The target was a CENP-V/GFA domain-containing protein from Alphaproteobacteria.

Target sequence: MSKAKTRHTGGCGCGAIRYRIDEAPLSSGICHCQTCRKVASAPTLPFVTFPVRTLVYEQGAPRAFASSKGVVRTFCGSCGSPLGYQNDADPGLIDIMTVSLDEPDEYHPTFHVWTSEKVSWDVICDNLPAHPKSRP

Starting minibinder sequence: DKKYYVIELGDYDFILYFDGDKVEIKPKDPPDDGLSVTVKARKYDGYYRVFVILKEKNNEDEYLMPIREDVLKE

Predicted structure:
């Protein structure tokens, strides 16, 4: 059994942004929605949900844009790496892009969301719950 | 009294000042002509959600970050 660790670190591809999170993750999933695919220029966008109150940017500050009403996405202004997602409906939470974390293998996804928008050639080969839209 | 946090946004350093629910932002050095910065912030338990708009003559960038109360300087 993996133990709950309370310090998580990560950053962007160019090193301009470094962050730390001082609390265990709340969930880990994979999003297949069109917005996530375009923001990442990738077939999926894996994410880890943390309490936002423990997030510290130790180096740099992320740029932000509103991707829809009440949703802000953050990224590195130097290299474009997507880093975070926040929704006003869940103001105490932040989704951190899993592969921006320094040890991404430690964050096993437990579900898929928005599989109704999945690209057809990106085949899901796991037995995880797959939700056509958001998780209930 | 007021607490502060130094932050780099784009090519500029800024100082955020925190006084209870009020947050202000000022350039660390005198700004170039055409530089405009605004801040919106909301206080939560133990941190501020800080949103900054940095506007230059032909450019506008937005920044969003949490800033924990325990990293603020006096």

All structures and binding outcomes described here were computed, not measured.

## Trial 1: M65E/P66M

The binder's Met65 lay against target Tyr57, and its Pro66 against target Val52, Leu55 and Tyr57. With M65E/P66M, predicted affinity was far lower than for the starting design, which remained the template. No reliable complex emerged. A charge on this largely nonpolar patch could have been costly, as could losing the compact proline ring.

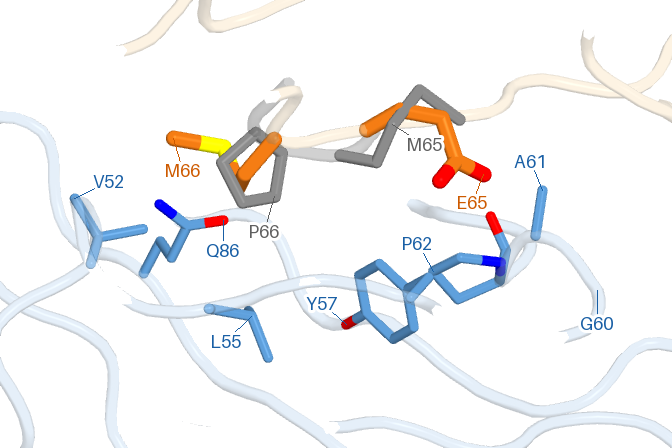
M65E/P66M laid onto the template's pose near target Val52, Leu55 and Tyr57, with old side chains gray, new ones orange and target residues blue. These views use one predicted model apiece and draw its polar contacts as dashes; the text follows the consensus of the predictions, so the two can differ.

## Trial 2: R49M/E62Y

Binder Arg49 only grazed target Val72, Gln86 and Asp88, while binder Glu62 made a backbone hydrogen bond with target Ala64. The R49M/E62Y variant was predicted to bind more tightly and became the template. Met49 settled against target Val52, and Tyr62 kept the backbone bond while also resting on Ala64. Added nonpolar contact may have helped, though neither substitution was tested alone.

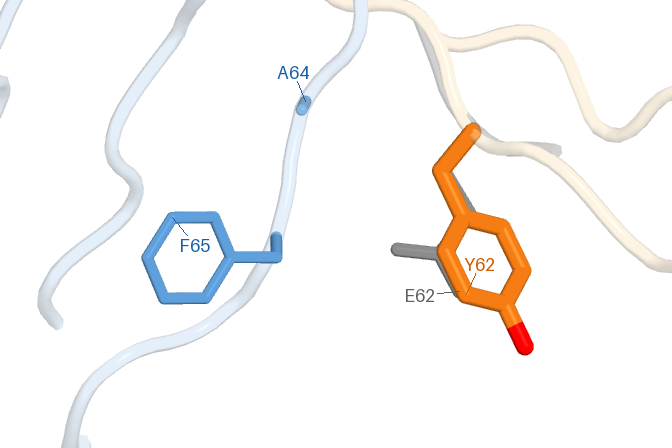
E62Y beside target Ala64 and Phe65.

## Trial 3: I7Y/E8Q/Y62R

I7Y/E8Q/Y62R replaced binder Ile7, which sat on target Ala61, Glu8, which brushed it, and Tyr62, which lay on target Ala64. Predicted affinity fell, and the template stayed. Tyr7 and Gln8 touched Ala61 much as before, while Arg62 kept only the backbone bond. A positive charge close to target Arg63 may have been unwelcome.

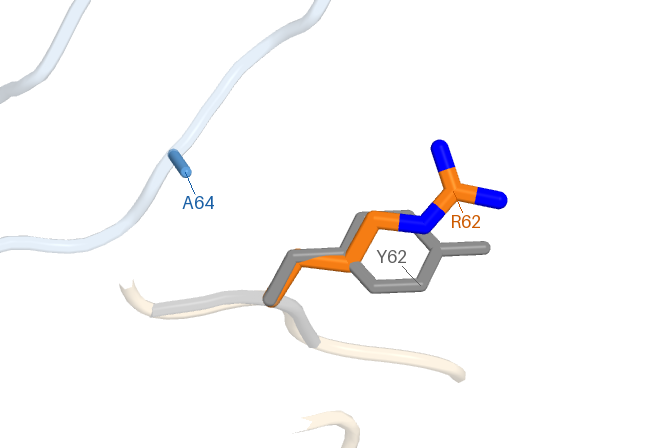
Y62R next to target Ala64.

## Trial 4: M65R/R68S

Binder Met65 rested on target Tyr57, and binder Arg68 formed a salt bridge with target Asp22 while lying on target Val56, near target Arg20. M65R/R68S was expected to be a much weaker binder and was dropped. It could not be placed with confidence, perhaps because it both charged a nonpolar contact and removed an ion pair.

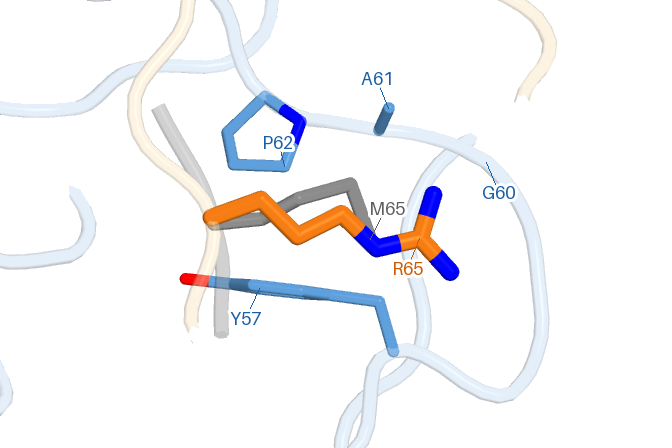
M65R with target Tyr57, Ala61 and Pro62.

## Trial 5: Y62F/Y63D/L64Y

Y62F/Y63D/L64Y altered three consecutive binder residues: Tyr62 on target Ala64, Tyr63 across target Ala61, Pro62 and Arg63, and Leu64 on target Val72. The variant was predicted to bind far more weakly and was set aside, with no dependable pose. Aspartate probably could not replace a broad aromatic face, and tyrosine may have been too bulky for the leucine site.

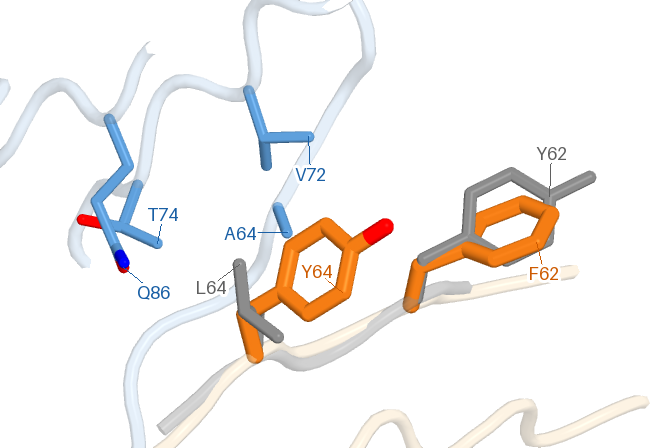
Y62F/L64Y overlaid on the template's pose, with target Ala64, Val72, Thr74 and Gln86.

## Trial 6: Y62F/Y63R/R68N

The binder's Tyr62 and Tyr63 covered the target from Ala61 to Ala64, and its Arg68 paired with target Asp22. After Y62F/Y63R/R68N, predicted affinity was far lower, so the template was unchanged. The binding mode was uncertain. Either charge at binder position 63 had now accompanied a large loss, suggesting a need for the ring, although both variants also carried Y62F.

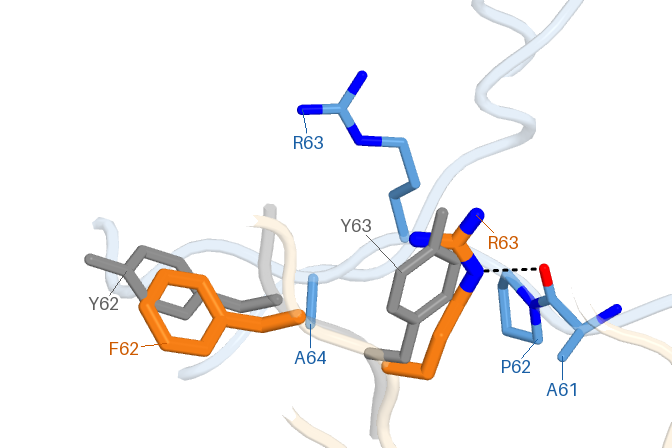
Y62F/Y63R along target Ala61, Pro62, Arg63 and Ala64.

## Trial 7: D61I/Y62R/Y63F

Binder Asp61 made a salt bridge with target Arg63, beside the two binder tyrosines lying along target Ala61 to Ala64. D61I/Y62R/Y63F was expected to be a weaker binder and was not kept. Ile61 touched Arg63 without pairing charges, Arg62 held only its backbone bond, and Phe63 retained target Ala61 and Arg63 but lost Pro62. The ring may have preserved the pose, while a more positive strand suited the target's arginine less well.

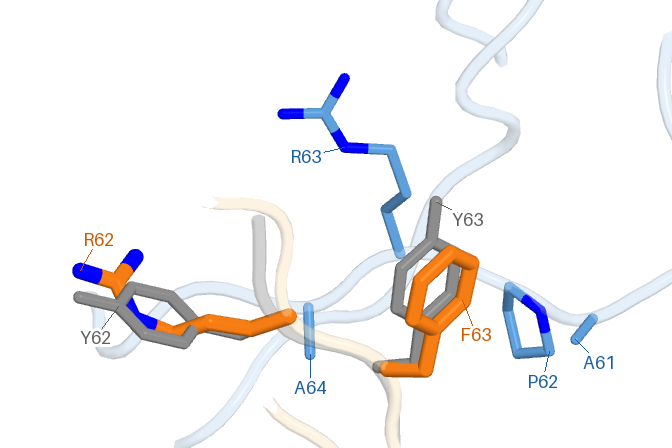
Y62R/Y63F beside the target segment from Ala61 to Ala64.

## Trial 8: L9V/P66G

L9V/P66G shortened binder Leu9, which scarcely reached target Ala61, and removed the Pro66 ring from target Val52, Leu55 and Tyr57. Predicted affinity dropped sharply, and the template stood. No convincing complex was found. Glycine was the likelier cause, since it offers no side chain to that patch and loosens a backbone that proline restrains.

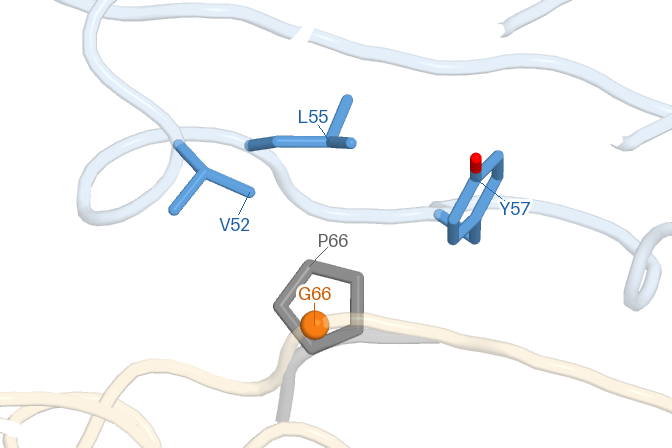
P66G with target Val52, Leu55 and Tyr57.

## Trial 9: L9F/M65R

Binder Leu9 skimmed target Ala61, and binder Met65 leaned on target Tyr57. The L9F/M65R variant was predicted to bind much more weakly and was discarded. As in trial 4, there was no trustworthy pose. The shared M65R substitution suggested that the surface around Tyr57 tolerated charge poorly.

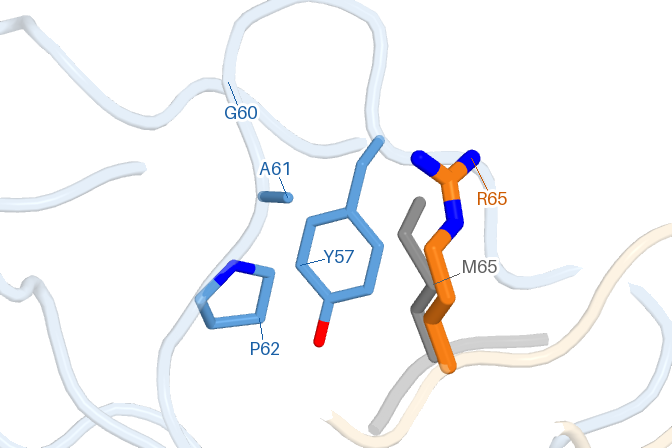
M65R near target Tyr57, Gly60, Ala61 and Pro62.

## Trial 10: L9M/L64I/R68K

L9M/L64I/R68K made conservative substitutions at binder Leu9, near target Ala61, Leu64, on target Val72, and Arg68, on target Asp22 and Val56. Predicted affinity was lower, and none was carried forward.

Met9 still hardly met Ala61, Ile64 added target Ala64, and Lys68 kept the salt bridge while also reaching target Arg53 and Thr54. Binder Tyr5 gained a hydrogen bond to the backbone of target Tyr57, but binder Pro66 lost contact with that residue. This loss may have mattered, though the contacts gave no clear explanation.

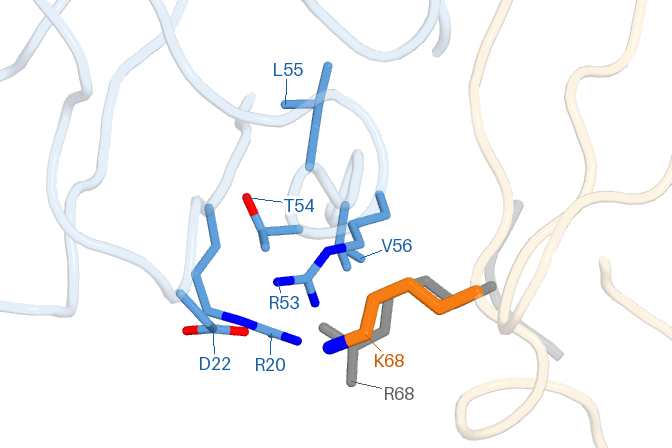
R68K among target Arg20, Asp22, Arg53, Thr54 and Val56.

## Trial 11: L9F/D13P/D61E

In the binder, Leu9 lay at the edge of target Ala61, Asp13 had no lasting target contact, and Asp61 paired with target Arg63. L9F/D13P/D61E was expected to be a stronger binder and became the template. Phe9 now sat against Ala61, Glu61 preserved the salt bridge, and Pro13 stayed off the interface. The larger ring plausibly closed a gap, though the other substitutions may have contributed. Its presence here also pointed further to M65R as the problem in trial 9.

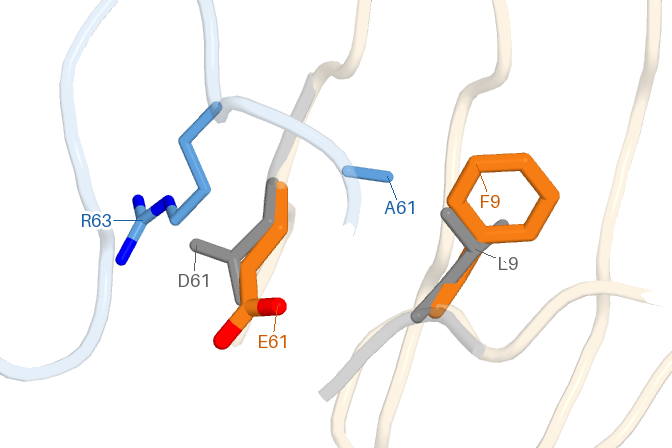
L9F/D61E with target Ala61 and Arg63.

## Trial 12: E8Q/Y47K/E61M

E8Q/Y47K/E61M replaced binder Glu8, lightly touching target Ala61, Tyr47, lying on target Val52 and Arg53, and Glu61, paired with target Arg63. The variant was predicted to bind far more weakly than the new template and was rejected. Its position on the target was unresolved. Lysine would have traded an aromatic face for a like charge beside Arg53, and removing two acids may have added to the repulsion.

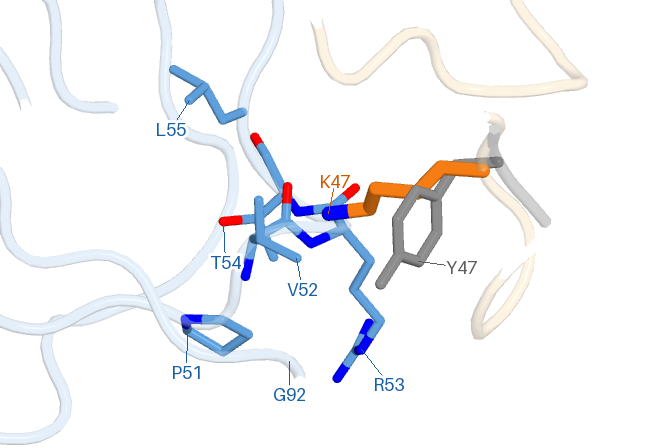
Y47K superposed on the template's pose near target Val52 and Arg53.

## Trial 13: I7L/M65F

Binder Ile7 contacted target Ala61, and in this template binder Met65 spanned target Tyr57, Ala61 and Pro62. I7L/M65F gave a much lower predicted affinity and was not retained. Phe65 reached the same residues, but Leu7 only grazed Ala61, and binder Phe9 no longer rested on it. A rigid ring at position 65, or the altered branching at position 7, may have disturbed a close fit around that alanine.

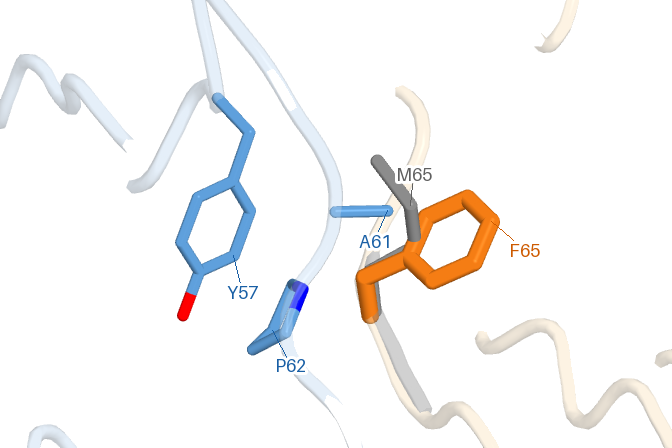
M65F against target Tyr57, Ala61 and Pro62.

## Trial 14: E61Y/P66Q/R68E

The binder's Glu61 and Arg68 formed salt bridges with target Arg63 and Asp22, respectively, and its Pro66 nestled among target Val52, Leu55 and Tyr57. E61Y/P66Q/R68E was expected to be a far weaker binder, leaving the template in place. No credible pose remained. Glutamine would have put a polar group on the nonpolar patch, and Glu68 would probably have repelled Asp22.

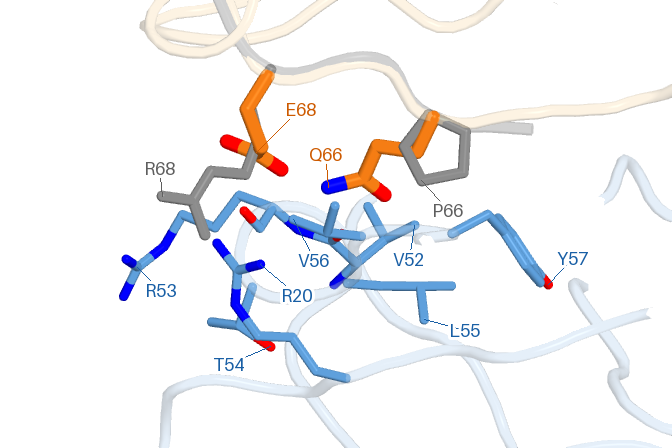
P66Q/R68E laid onto the template's pose, with target Arg20, Val52, Leu55, Val56 and Tyr57.

## Trial 15: Y47F/E60K/L64I

Y47F/E60K/L64I changed binder Tyr47, on target Val52 and Arg53, Glu60, just within reach of target Arg63, and Leu64, on target Val72. Predicted affinity was far lower, and the template was kept.

Phe47 held the same partners, Lys60 made no persistent contact, Ile64 added target Ala64, and binder Met65 lost target Ala61. These modest shifts did not explain so large a drop. Charge reversal near Arg63 was one candidate, and L64I, shared with trial 10, was another.

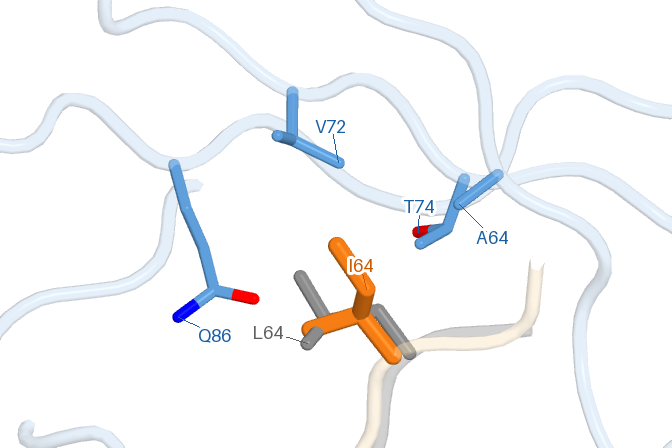
L64I with target Ala64, Val72, Thr74 and Gln86.

## Trial 16: D33P/Y62V/I67V

Binder Asp33, in a loop, and Ile67, in the main binding strand, had no stable target contacts, while Tyr62 lay on target Ala64 and bonded to its backbone. The D33P/Y62V/I67V variant was predicted to bind more tightly and became the template.

Pro33 and Val67 stayed off the interface, and Val62 kept only the backbone bond. Binder Ile7 gained target Tyr57 and Gly60, and binder Glu8 hydrogen-bonded to the Gly60 backbone. Meanwhile, binder Glu61 lost its salt bridge, and binder Met65 lost target Pro62. Valine favors strand geometry and may have helped reseat the binder, but its effect was not isolated.

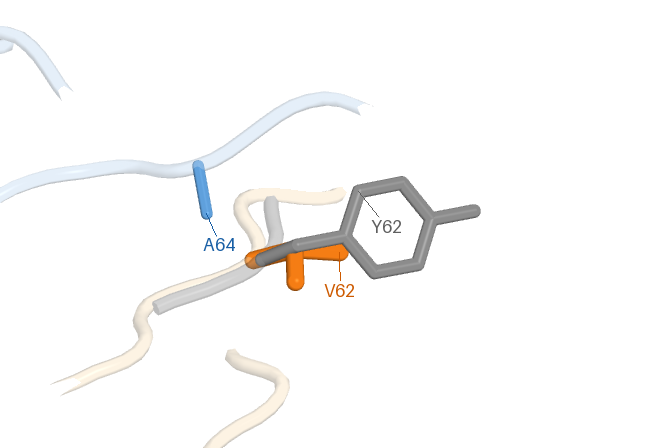
Y62V beside target Ala64.

## What the target wanted

The best design came from trial 16. It carried L9F/D13P/D33P/R49M/D61E/E62V/I67V relative to the start, with a confidently modelled interface and far higher predicted affinity.

Final sequence: DKKYYVIEFGDYPFILYFDGDKVEIKPKDPPDPGLSVTVKARKYDGYYMVFVILKEKNNEEVYLMPVREDVLKE

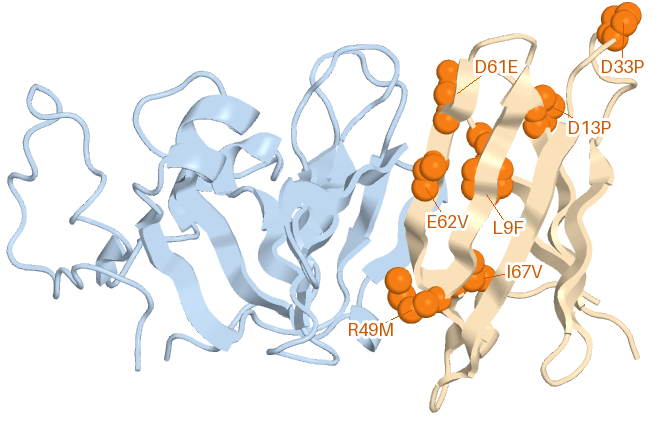
The final complex, with the target pale blue, the binder pale orange and side chains that differ from the start as orange spheres.

The predictions favored a binder strand paired with the target backbone, through binder position 62 to target Ala64 and position 64 to target Pro62. Along it, they favored an aromatic ring at 63, leucine at 64 against target Val72, flexible methionine at 65 against target Tyr57, and proline at 66 against target Val52, Leu55 and Tyr57. At its ends, the better designs had an acid at 61 near target Arg63, though that salt bridge was dispensable, and arginine at 68 facing target Asp22. Binder Ile7 and Phe9 covered target Ala61, and binder Tyr47 covered target Val52 and Arg53.

The predictions disfavored charges at binder positions 47, 63 and 65, replacement of Pro66, and added positive charge near target Arg63. Even variants with nonpolar substitutions at 64 and 65 fared poorly, so shape appeared to matter alongside hydrophobicity. Because substitutions always came in groups, each of these preferences remained an inference.